# Substitutions in a nanobody against a peptidase M15A domain

The target is a peptidase M15A C-terminal domain-containing protein.

Target sequence: MKKYKNFKSSEFDSPDLPGSGENMKDEFMELLQEARNIAGVPFRITSGFRTQAYHDDLSRRGYKTSKSRSAHQDGYAADIHCSDTKTRWIMINAFLLAGFNRIGIGTNFIHIDNAPNKTENRIWTY

Starting nanobody, numbered sequentially along the chain: QVQLVESGGGLVQVGGSLRLSCVVSGSVSKLNNMGWYRQAPGKRREMVADILMGIYPVYAGSVKGRFTISRDNAKKTSYLQMNNVKPEDTGVYYCRLPSRGLYWGQGTQVTVSS

Computed backbone of the complex, before any changes:
Amino acid sequence: MKKYKNFKSSEFDSPDLPGSGENMKDEFMELLQEARNIAGVPFRITSGFRTQAYHDDLSRRGYKTSKSRSAHQDGYAADIHCSDTKTRWIMINAFLLAGFNRIGIGTNFIHIDNAPNKTENRIWTY
Amino acid sequence: QVQLVESGGGLVQVGGSLRLSCVVSGSVSKLNNMGWYRQAPGKRREMVADILMGIYPVYAGSVKGRFTISRDNAKKTSYLQMNNVKPEDTGVYYCRLPSRGLYWGQGTQVTVSS
């Protein structure tokens, strides 16, 4: 992972594997940094890289997770904290303008990814 | 390798028109979000126009109604039609393509003179 102005690799660590945030793809991180520049507000990463073990554990605890391989497991995804309507609009606008075409909207977060093997132009809710 | 090359910049009189082109070369499968940005001296680079998801044109408020973005997928080319130009439109115009990473062109200068 290259160095980015507003992001450290440790912010993207799988909770079970310190240092794993270095596995984030620069193809994703370049767009994320562009989105950060457009948005002009801080991004708090609530999930970045995920090991298989951590992804499976989320499913066991009842969180909605992909049944197939997650974009988080390949370093192409992040979940950003977001719980208010103004910030949500700012972030979605920035993500779209940065070139993200896969966006998941949760109550307290927004998921973005640019996984190369997943259907594009999708916005969904959790 | 992906390269973006802008052309069509130059000197234009206030109220005049100019058409910018950006040609993509190299291995790229899609042109989603191929857009235009500009930078005036001493200012931040700002969005001018984009085509979100390859379908939805969006414009900065300062150019809406005067500029039109379009594309020709067969030629892998984006166009920015600039009409009724104003002195504040002066700057370096860049095309941008987010794909597998973020690609920028080298820029083309537009200078609006009275």

All structures and effects here are computed rather than measured, with each effect drawn from a comparison of predicted interfaces.

## R100S

The binder's R100, in CDR3, rests against target P116. What happens when it becomes serine?

Computed binding goes down, so the parent sequence, meaning the best design so far, is kept. The mutant cannot be placed reliably on the target. Serine is probably too short to supply the surface that arginine's long side chain offers the proline ring.

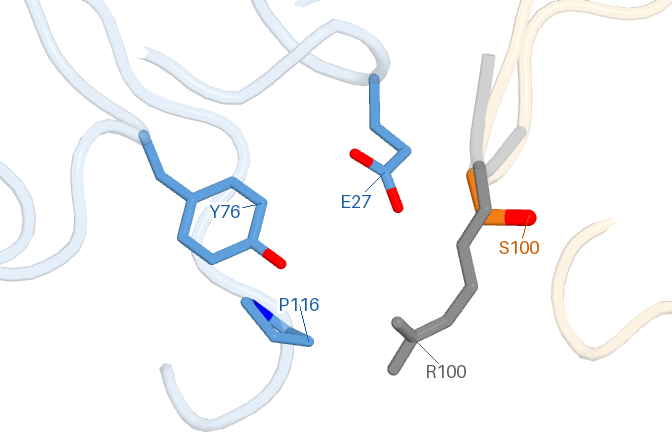
R100S overlaid on the parent's pose near target E27, Y76 and P116, with the old side chain gray, the new one orange and target residues blue. The close-ups each come from a single predicted structure, whose polar contacts are dashed; the discussion ignores those that don't recur across predictions.

## M53F

In CDR2, the binder's M53 lies against target N121. How does phenylalanine fare here?

Computed binding drops sharply, and the mutant is set aside with no dependable pose. Both residues are hydrophobic, but methionine bends, whereas a broad, rigid ring may not fit beside this target loop.

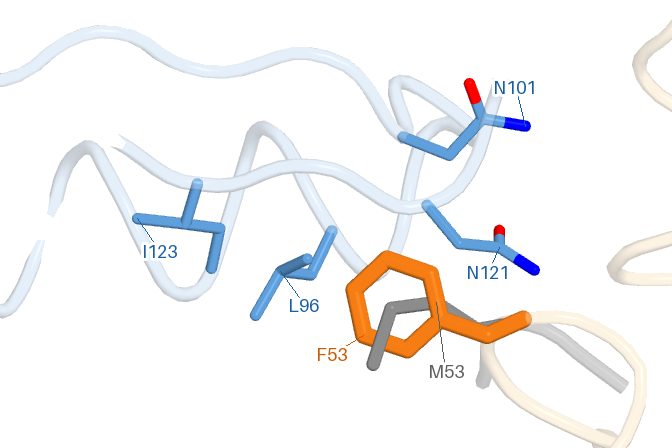
M53F with target L96, N101, N121 and I123.

## K30N, L52I and R100Y

Binder K30, in CDR1, forms a salt bridge with target E120. Binder L52, in CDR2, contacts the target's L96 and L97, and binder R100 meets target P116. What follows from substituting all three?

The parent sequence stays, as computed binding goes far down and the pose becomes uncertain. Two positive charges disappear and a hydrophobic contact changes shape, but their separate costs are unknown.

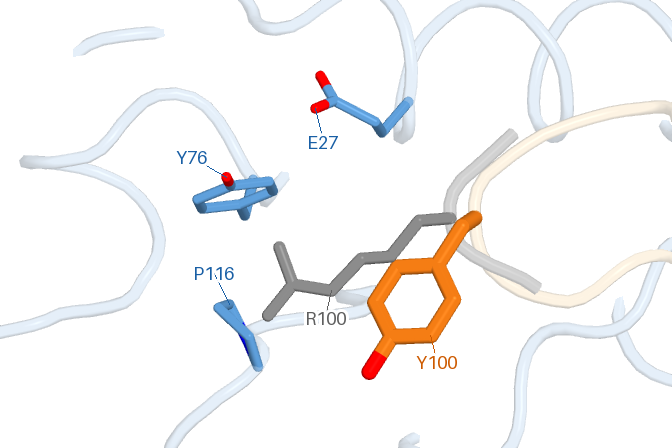
R100Y overlaid on the parent's pose, near target E27, Y76 and P116.

## D50P

The binder's D50, in CDR2, only grazes target L97. What does proline do at this position?

It lowers computed binding and is not kept. No reliable pose emerges, and so faint a contact hardly explains the loss. Proline restricts the backbone and lacks an amide hydrogen, so it may disturb the nanobody's own structure.

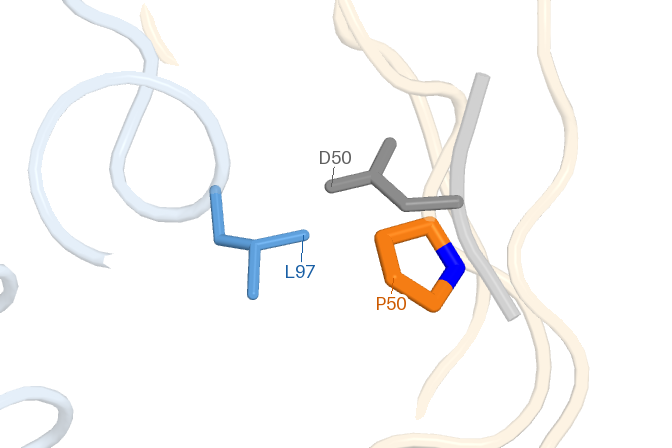
D50P beside target L97.

## R96N and G101L

Both positions are in CDR3. Binder R96 makes a salt bridge with target E34 and a hydrogen bond to the backbone of target L97, while binder G101 brushes target E27, E30 and L31. How does the double mutant compare?

Computed binding falls steeply, leaving the parent sequence in place. The mutant has no trustworthy pose. Asparagine lacks arginine's charge and reach, and leucine may crowd the target helix; either could be responsible.

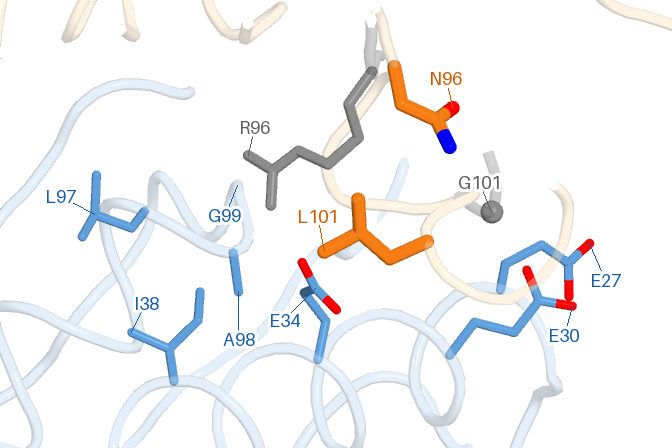
R96N and G101L overlaid on the parent's pose, near target E27, E30, E34 and L97.

## N32E, M53G and R100G

Binder N32, in CDR1, lightly contacts target N101, E120 and N121. The binder's M53 and R100 lean on target N121 and P116, respectively. What is the combined effect?

The result is a large fall in computed binding, and the mutant, whose placement is unresolved, is dropped. A new glutamate could repel target E120, and the glycines remove two contacting side chains. None of the three can be blamed individually.

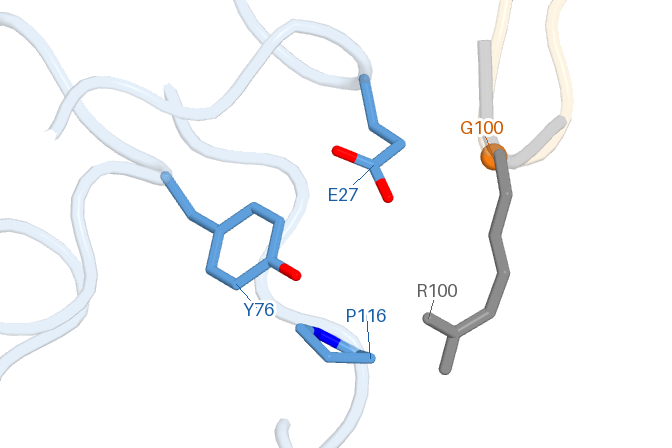
R100G overlaid on the parent's pose, near target E27, Y76 and P116.

## P98G and G101P

The binder's P98, in CDR3, sits against target L31, A98 and G99, and binder G101 skims the helix carrying target E27 and E30. What if proline and glycine trade places?

Computed binding goes down heavily, and the parent sequence stands. With no credible pose to inspect, one plausible reading is that swapping the stiffest and most flexible residues reshapes CDR3.

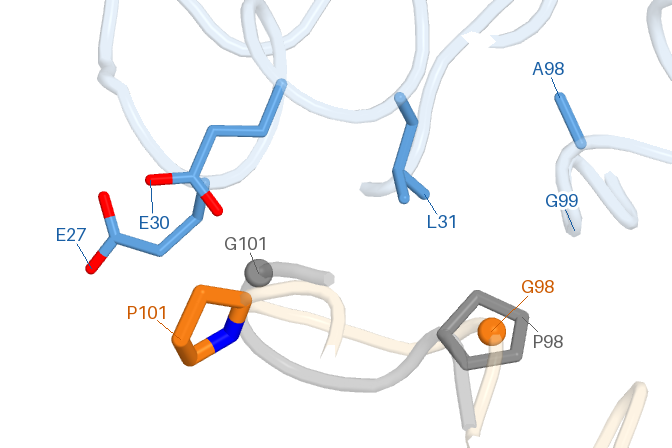
P98G and G101P overlaid on the parent's pose, near target E27, E30, L31, A98 and G99.

## L102I

Binder L102, in CDR3, contacts target L31 and E34, and its backbone hydrogen-bonds to target E30. How does its isomer compare?

Isoleucine brings computed binding down and is discarded, with its pose in doubt. Size and hydrophobicity are unchanged, which points to shape: branching next to the backbone may fit this helix less well.

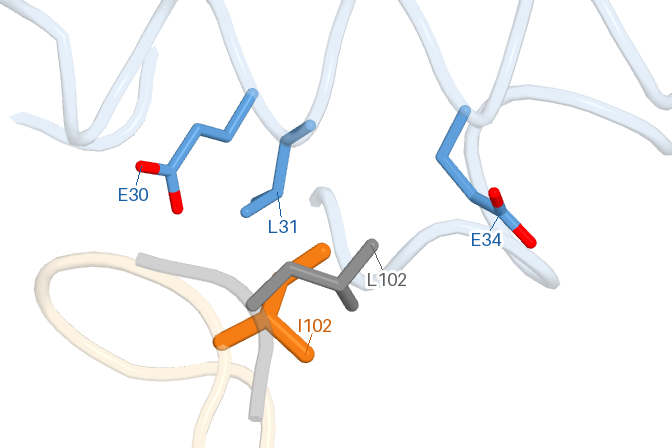
L102I with target E30, L31 and E34.

## N33W and L102H

In CDR1, binder N33 hydrogen-bonds to the backbone of target L96 and touches target G99. Binder L102 lies along target E30, L31 and E34. What do two aromatic substitutions do?

Computed binding is much lower, so neither is retained. The mutant finds no convincing position. Tryptophan may be too bulky so near the target's backbone, and histidine is more polar than leucine, but the effects cannot be separated.

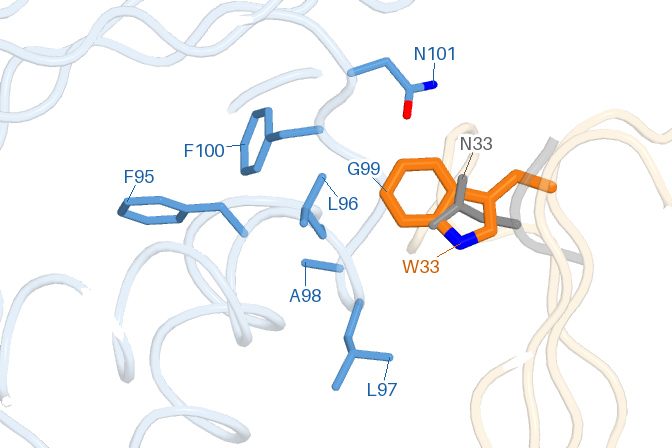
N33W overlaid on the parent's pose, near target L96, L97, G99 and N101.

## L31Y and S99G

The binder's L31, in CDR1, has no consistent contact with the target. Its S99, in CDR3, just reaches target L31 and N114. What comes of changing both?

Computed binding goes up, and this mutant becomes the parent sequence. Binder Y31 now lies against target N121, and binder G99 lightly contacts target G99, N101, N114 and E120. The gain comes even though binder K30 loses its salt bridge with target E120 and binder N33 no longer rests on target G99. Tyrosine may add useful surface while glycine lets CDR3 settle, though neither is tested alone.

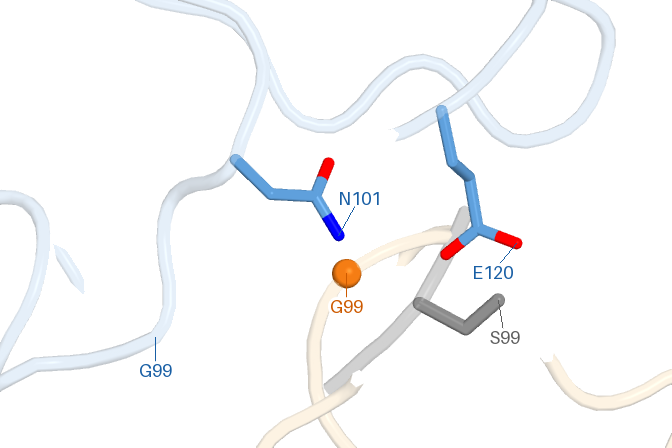
S99G, with the earlier binder overlaid on the new pose, near target G99, N101 and E120.

## N32W, N33D and G99D

In the new parent sequence, binder N32 hydrogen-bonds to target N101 and E120, and binder N33 to the backbone of target L96 and L97. Binder G99 sits loosely by target N114 and E120. How do these substitutions play out?

Computed binding plunges, and the mutant is rejected without a reliable pose. Aspartate cannot donate hydrogen bonds as asparagine does, added negative charge may repel target E120, and tryptophan needs much more room. Any of these could contribute.

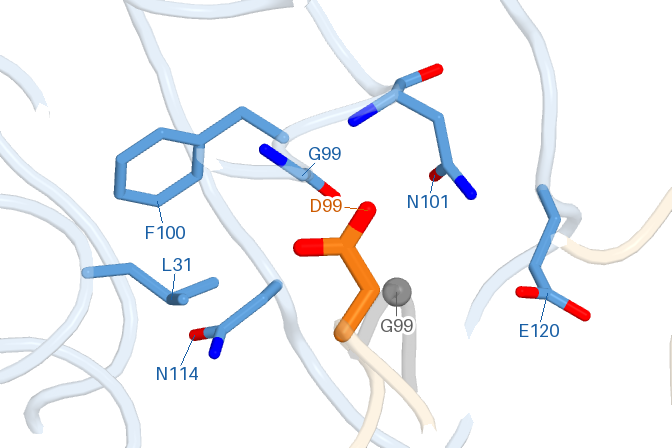
G99D overlaid on the parent's pose, near target G99, N101, N114 and E120.

## R96K, R100N and L102F

Binder R96 pairs with target E34. Binder R100 now hydrogen-bonds to the backbone of target P116 and touches target E120, while binder L102 meets target E27 and E30. What happens when these CDR3 residues change together?

Computed binding goes down by a wide margin, so the parent sequence holds. The pose is uncertain. Lysine keeps the charge but not arginine's hydrogen-bonding geometry, asparagine is shorter and phenylalanine bulkier, leaving no single explanation.

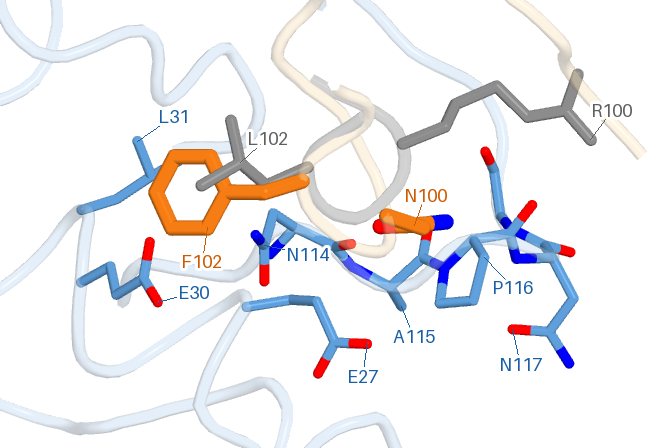
L102F and R100N overlaid on the parent's pose, near target E27, E30, N114 and P116.

## G99N

The binder's G99 makes only glancing contact with target G99, N101, N114 and E120. What does asparagine do here?

Computed binding declines, and glycine stays. The asparagine grazes only target E120. Binder V58 gains a contact with target L97, but the salt bridge between binder R96 and target E34 is lost. This suggests that a side chain at position 99 shifts the binder's seating.

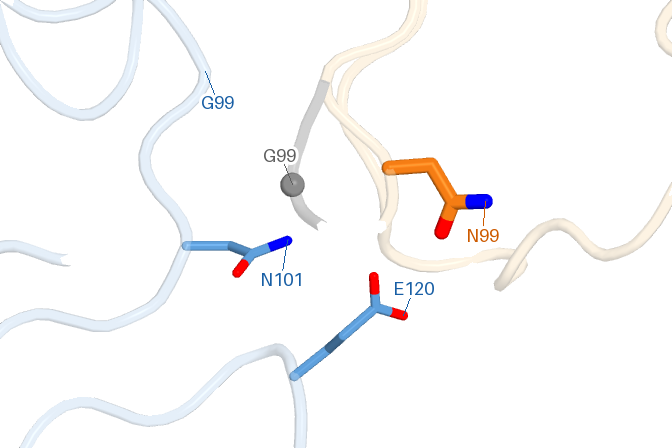
G99N with target G99, N101 and E120.

## S29N, R96I and L102Y

Binder S29, in CDR1, hydrogen-bonds to target N121. Binder R96 bridges to target E34, and binder L102 contacts target E27 and E30. Where does this triple mutant land?

Its computed binding is far below that of the parent sequence, which is retained. No dependable pose results. Isoleucine cannot form the salt bridge, a likely cost, although the two enlarged side chains may also matter.

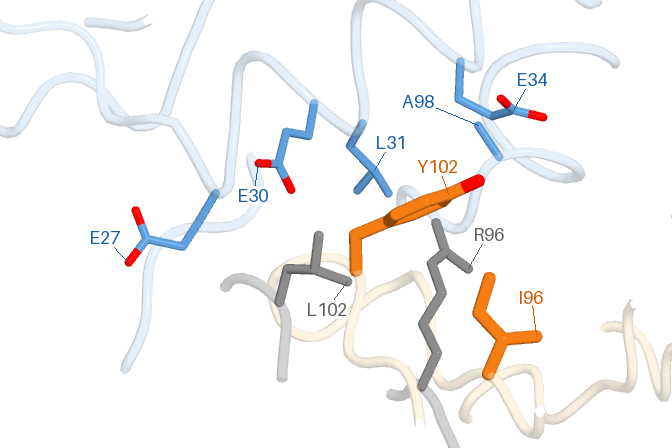
L102Y and R96I with target E27, E30, L31, E34 and A98.

## S29R, L52F and R100Q

Here the binder's S29 bonds to target N121, its L52 rests on target L97, and its R100 reaches target P116 and E120. What is the effect of replacing them?

A steep drop in computed binding rules the mutant out, and its placement is unclear. Bulk added at positions 29 and 52, or charge removed at 100, could each account for it.

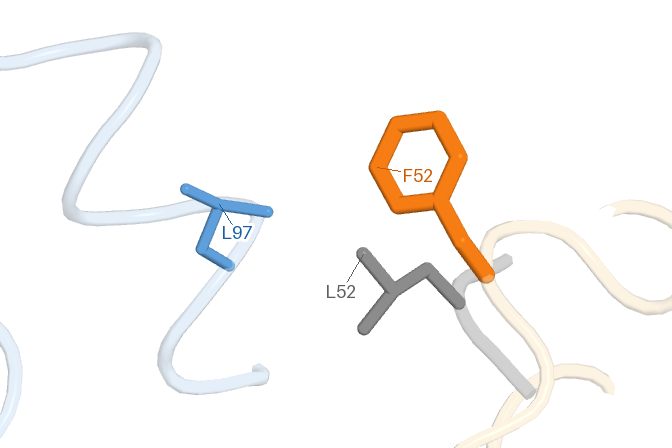
L52F overlaid on the parent's pose, beside target L97.

## P98A

Binder P98 now lies against target L31 and G99. How does alanine perform in its place?

Computed binding rises, and P98A joins the parent sequence. The alanine itself only brushes target A98 and G99, but the backbone of binder R100 gains a hydrogen bond to target N114. Removing the proline ring probably lets CDR3 adjust toward that target loop. The earlier P98G came paired with G101P, so it never showed that position 98 needs proline.

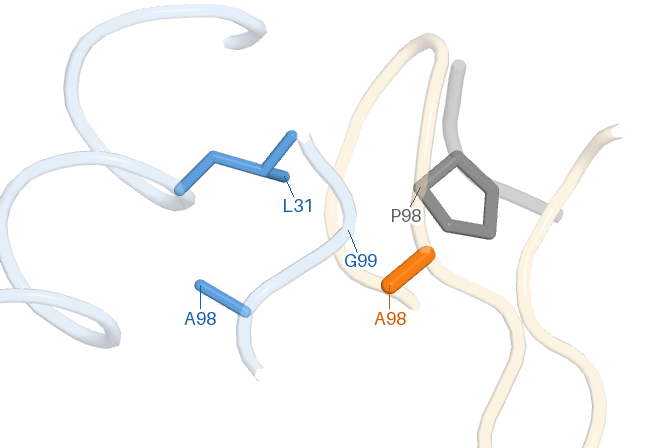
P98A with target L31, A98 and G99.

## V28I

The binder's V28, in CDR1, makes no lasting contact with the target. What does one more carbon do?

Computed binding is essentially unchanged, and the parent sequence is kept. Isoleucine also stays clear of the target, which probably explains the indifference. Binder M53 loses its contact with target N101 at no evident cost.

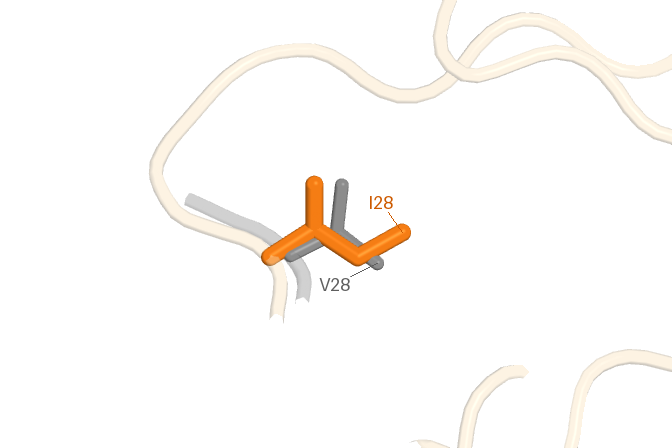
V28I, with no target residue close enough to be drawn.

## R96I and G99S

Binder R96 now combines its salt bridge to target E34 with hydrogen bonds to the backbone of target L97 and A98. The backbone of binder G99 hydrogen-bonds to target N114. What results from this pair?

Computed binding goes down sharply, and the mutant, lacking a trustworthy pose, is left behind. Isoleucine can make none of arginine's polar interactions and is the likelier cause, but restoring serine at 99 may add to the loss.

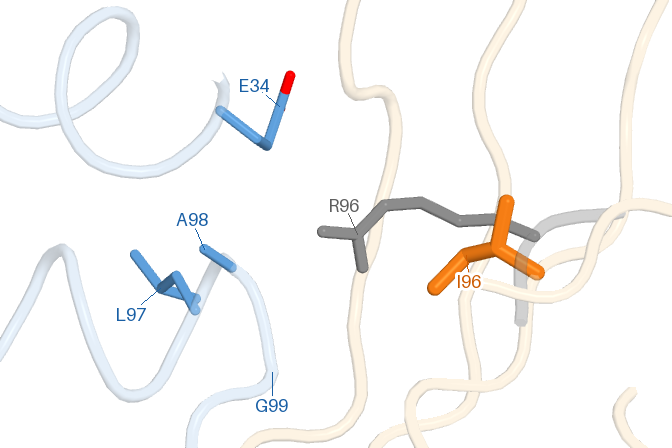
R96I with target E34, L97, A98 and G99.

## V28I, M53G and Y56F

Binder M53 touches target L96, N101 and N121, and its backbone hydrogen-bonds to target N121. Neither binder V28 nor Y56, in CDR2, contacts the target consistently. How does this combination fare?

Computed binding goes up greatly, and all three substitutions are carried forward. Binder G53 keeps the backbone bond, while I28 and F56 still make no regular contact. Binder L52 regains target L96, and the backbone of binder L102 again bonds to target E30.

Removing the methionine side chain may let CDR2 sit closer, consistent with the loss in computed binding from bulky M53F. Yet M53G also appeared in an earlier losing mutant, with different partners and a different parent sequence. V28I alone was neutral and Y56F is never isolated, so the credit belongs to the combination.

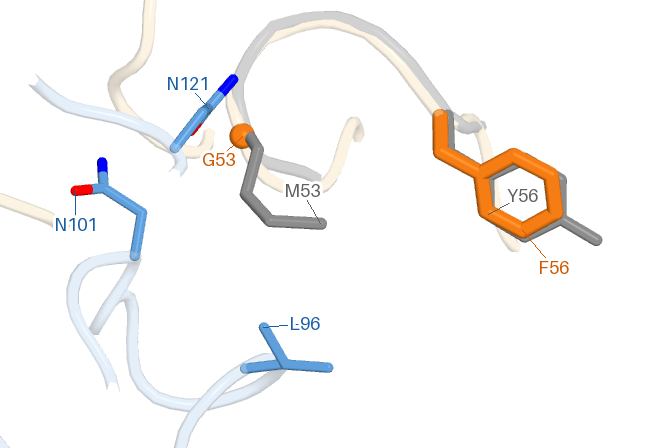
M53G and Y56F with target L96, N101 and N121.

## The resulting design

The best design overall carries V28I, L31Y, M53G, Y56F, P98A and S99G. Its computed binding is far above the starting nanobody's, and its interface is predicted with confidence.

Final sequence: QVQLVESGGGLVQVGGSLRLSCVVSGSISKYNNMGWYRQAPGKRREMVADILGGIFPVYAGSVKGRFTISRDNAKKTSYLQMNNVKPEDTGVYYCRLAGRGLYWGQGTQVTVSS

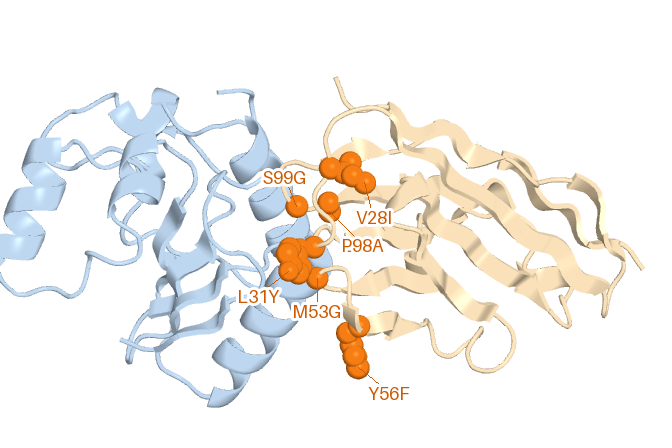
The whole final complex, with the target pale blue, the binder pale orange and side chains that differ from the start as orange spheres.

## What the target wants from a binder

Against the target's helices, the predictions favor arginine at binder position 96, pairing with target E34 and bonding to the backbone of target L97 and A98. Every mutant replacing it has far lower computed binding, though all carry other substitutions. The predictions also favor leucine at binder 52, against target L96 and L97, and at binder 102, against target E34 with a backbone bond to E30. Binder N33 supplies a hydrogen bond to the backbone of target L96.

The target's loops appear to suit a close backbone approach. Binder G53 bonds through its backbone to target N121, and binder G99 and R100 do likewise to target N114. Alanine is favored over proline at binder 98, and arginine over serine at 100. In CDR1, Y31 covers target E120 and N121 and makes a backbone bond to target N101, while S29 hydrogen-bonds to target E120.

Single substitutions argue against proline at binder 50, phenylalanine at 53, asparagine at 99 and isoleucine at 102. Less certainly, the predictions also disfavor bulky residues at binder 32 and 33 and added negative charge near target E120.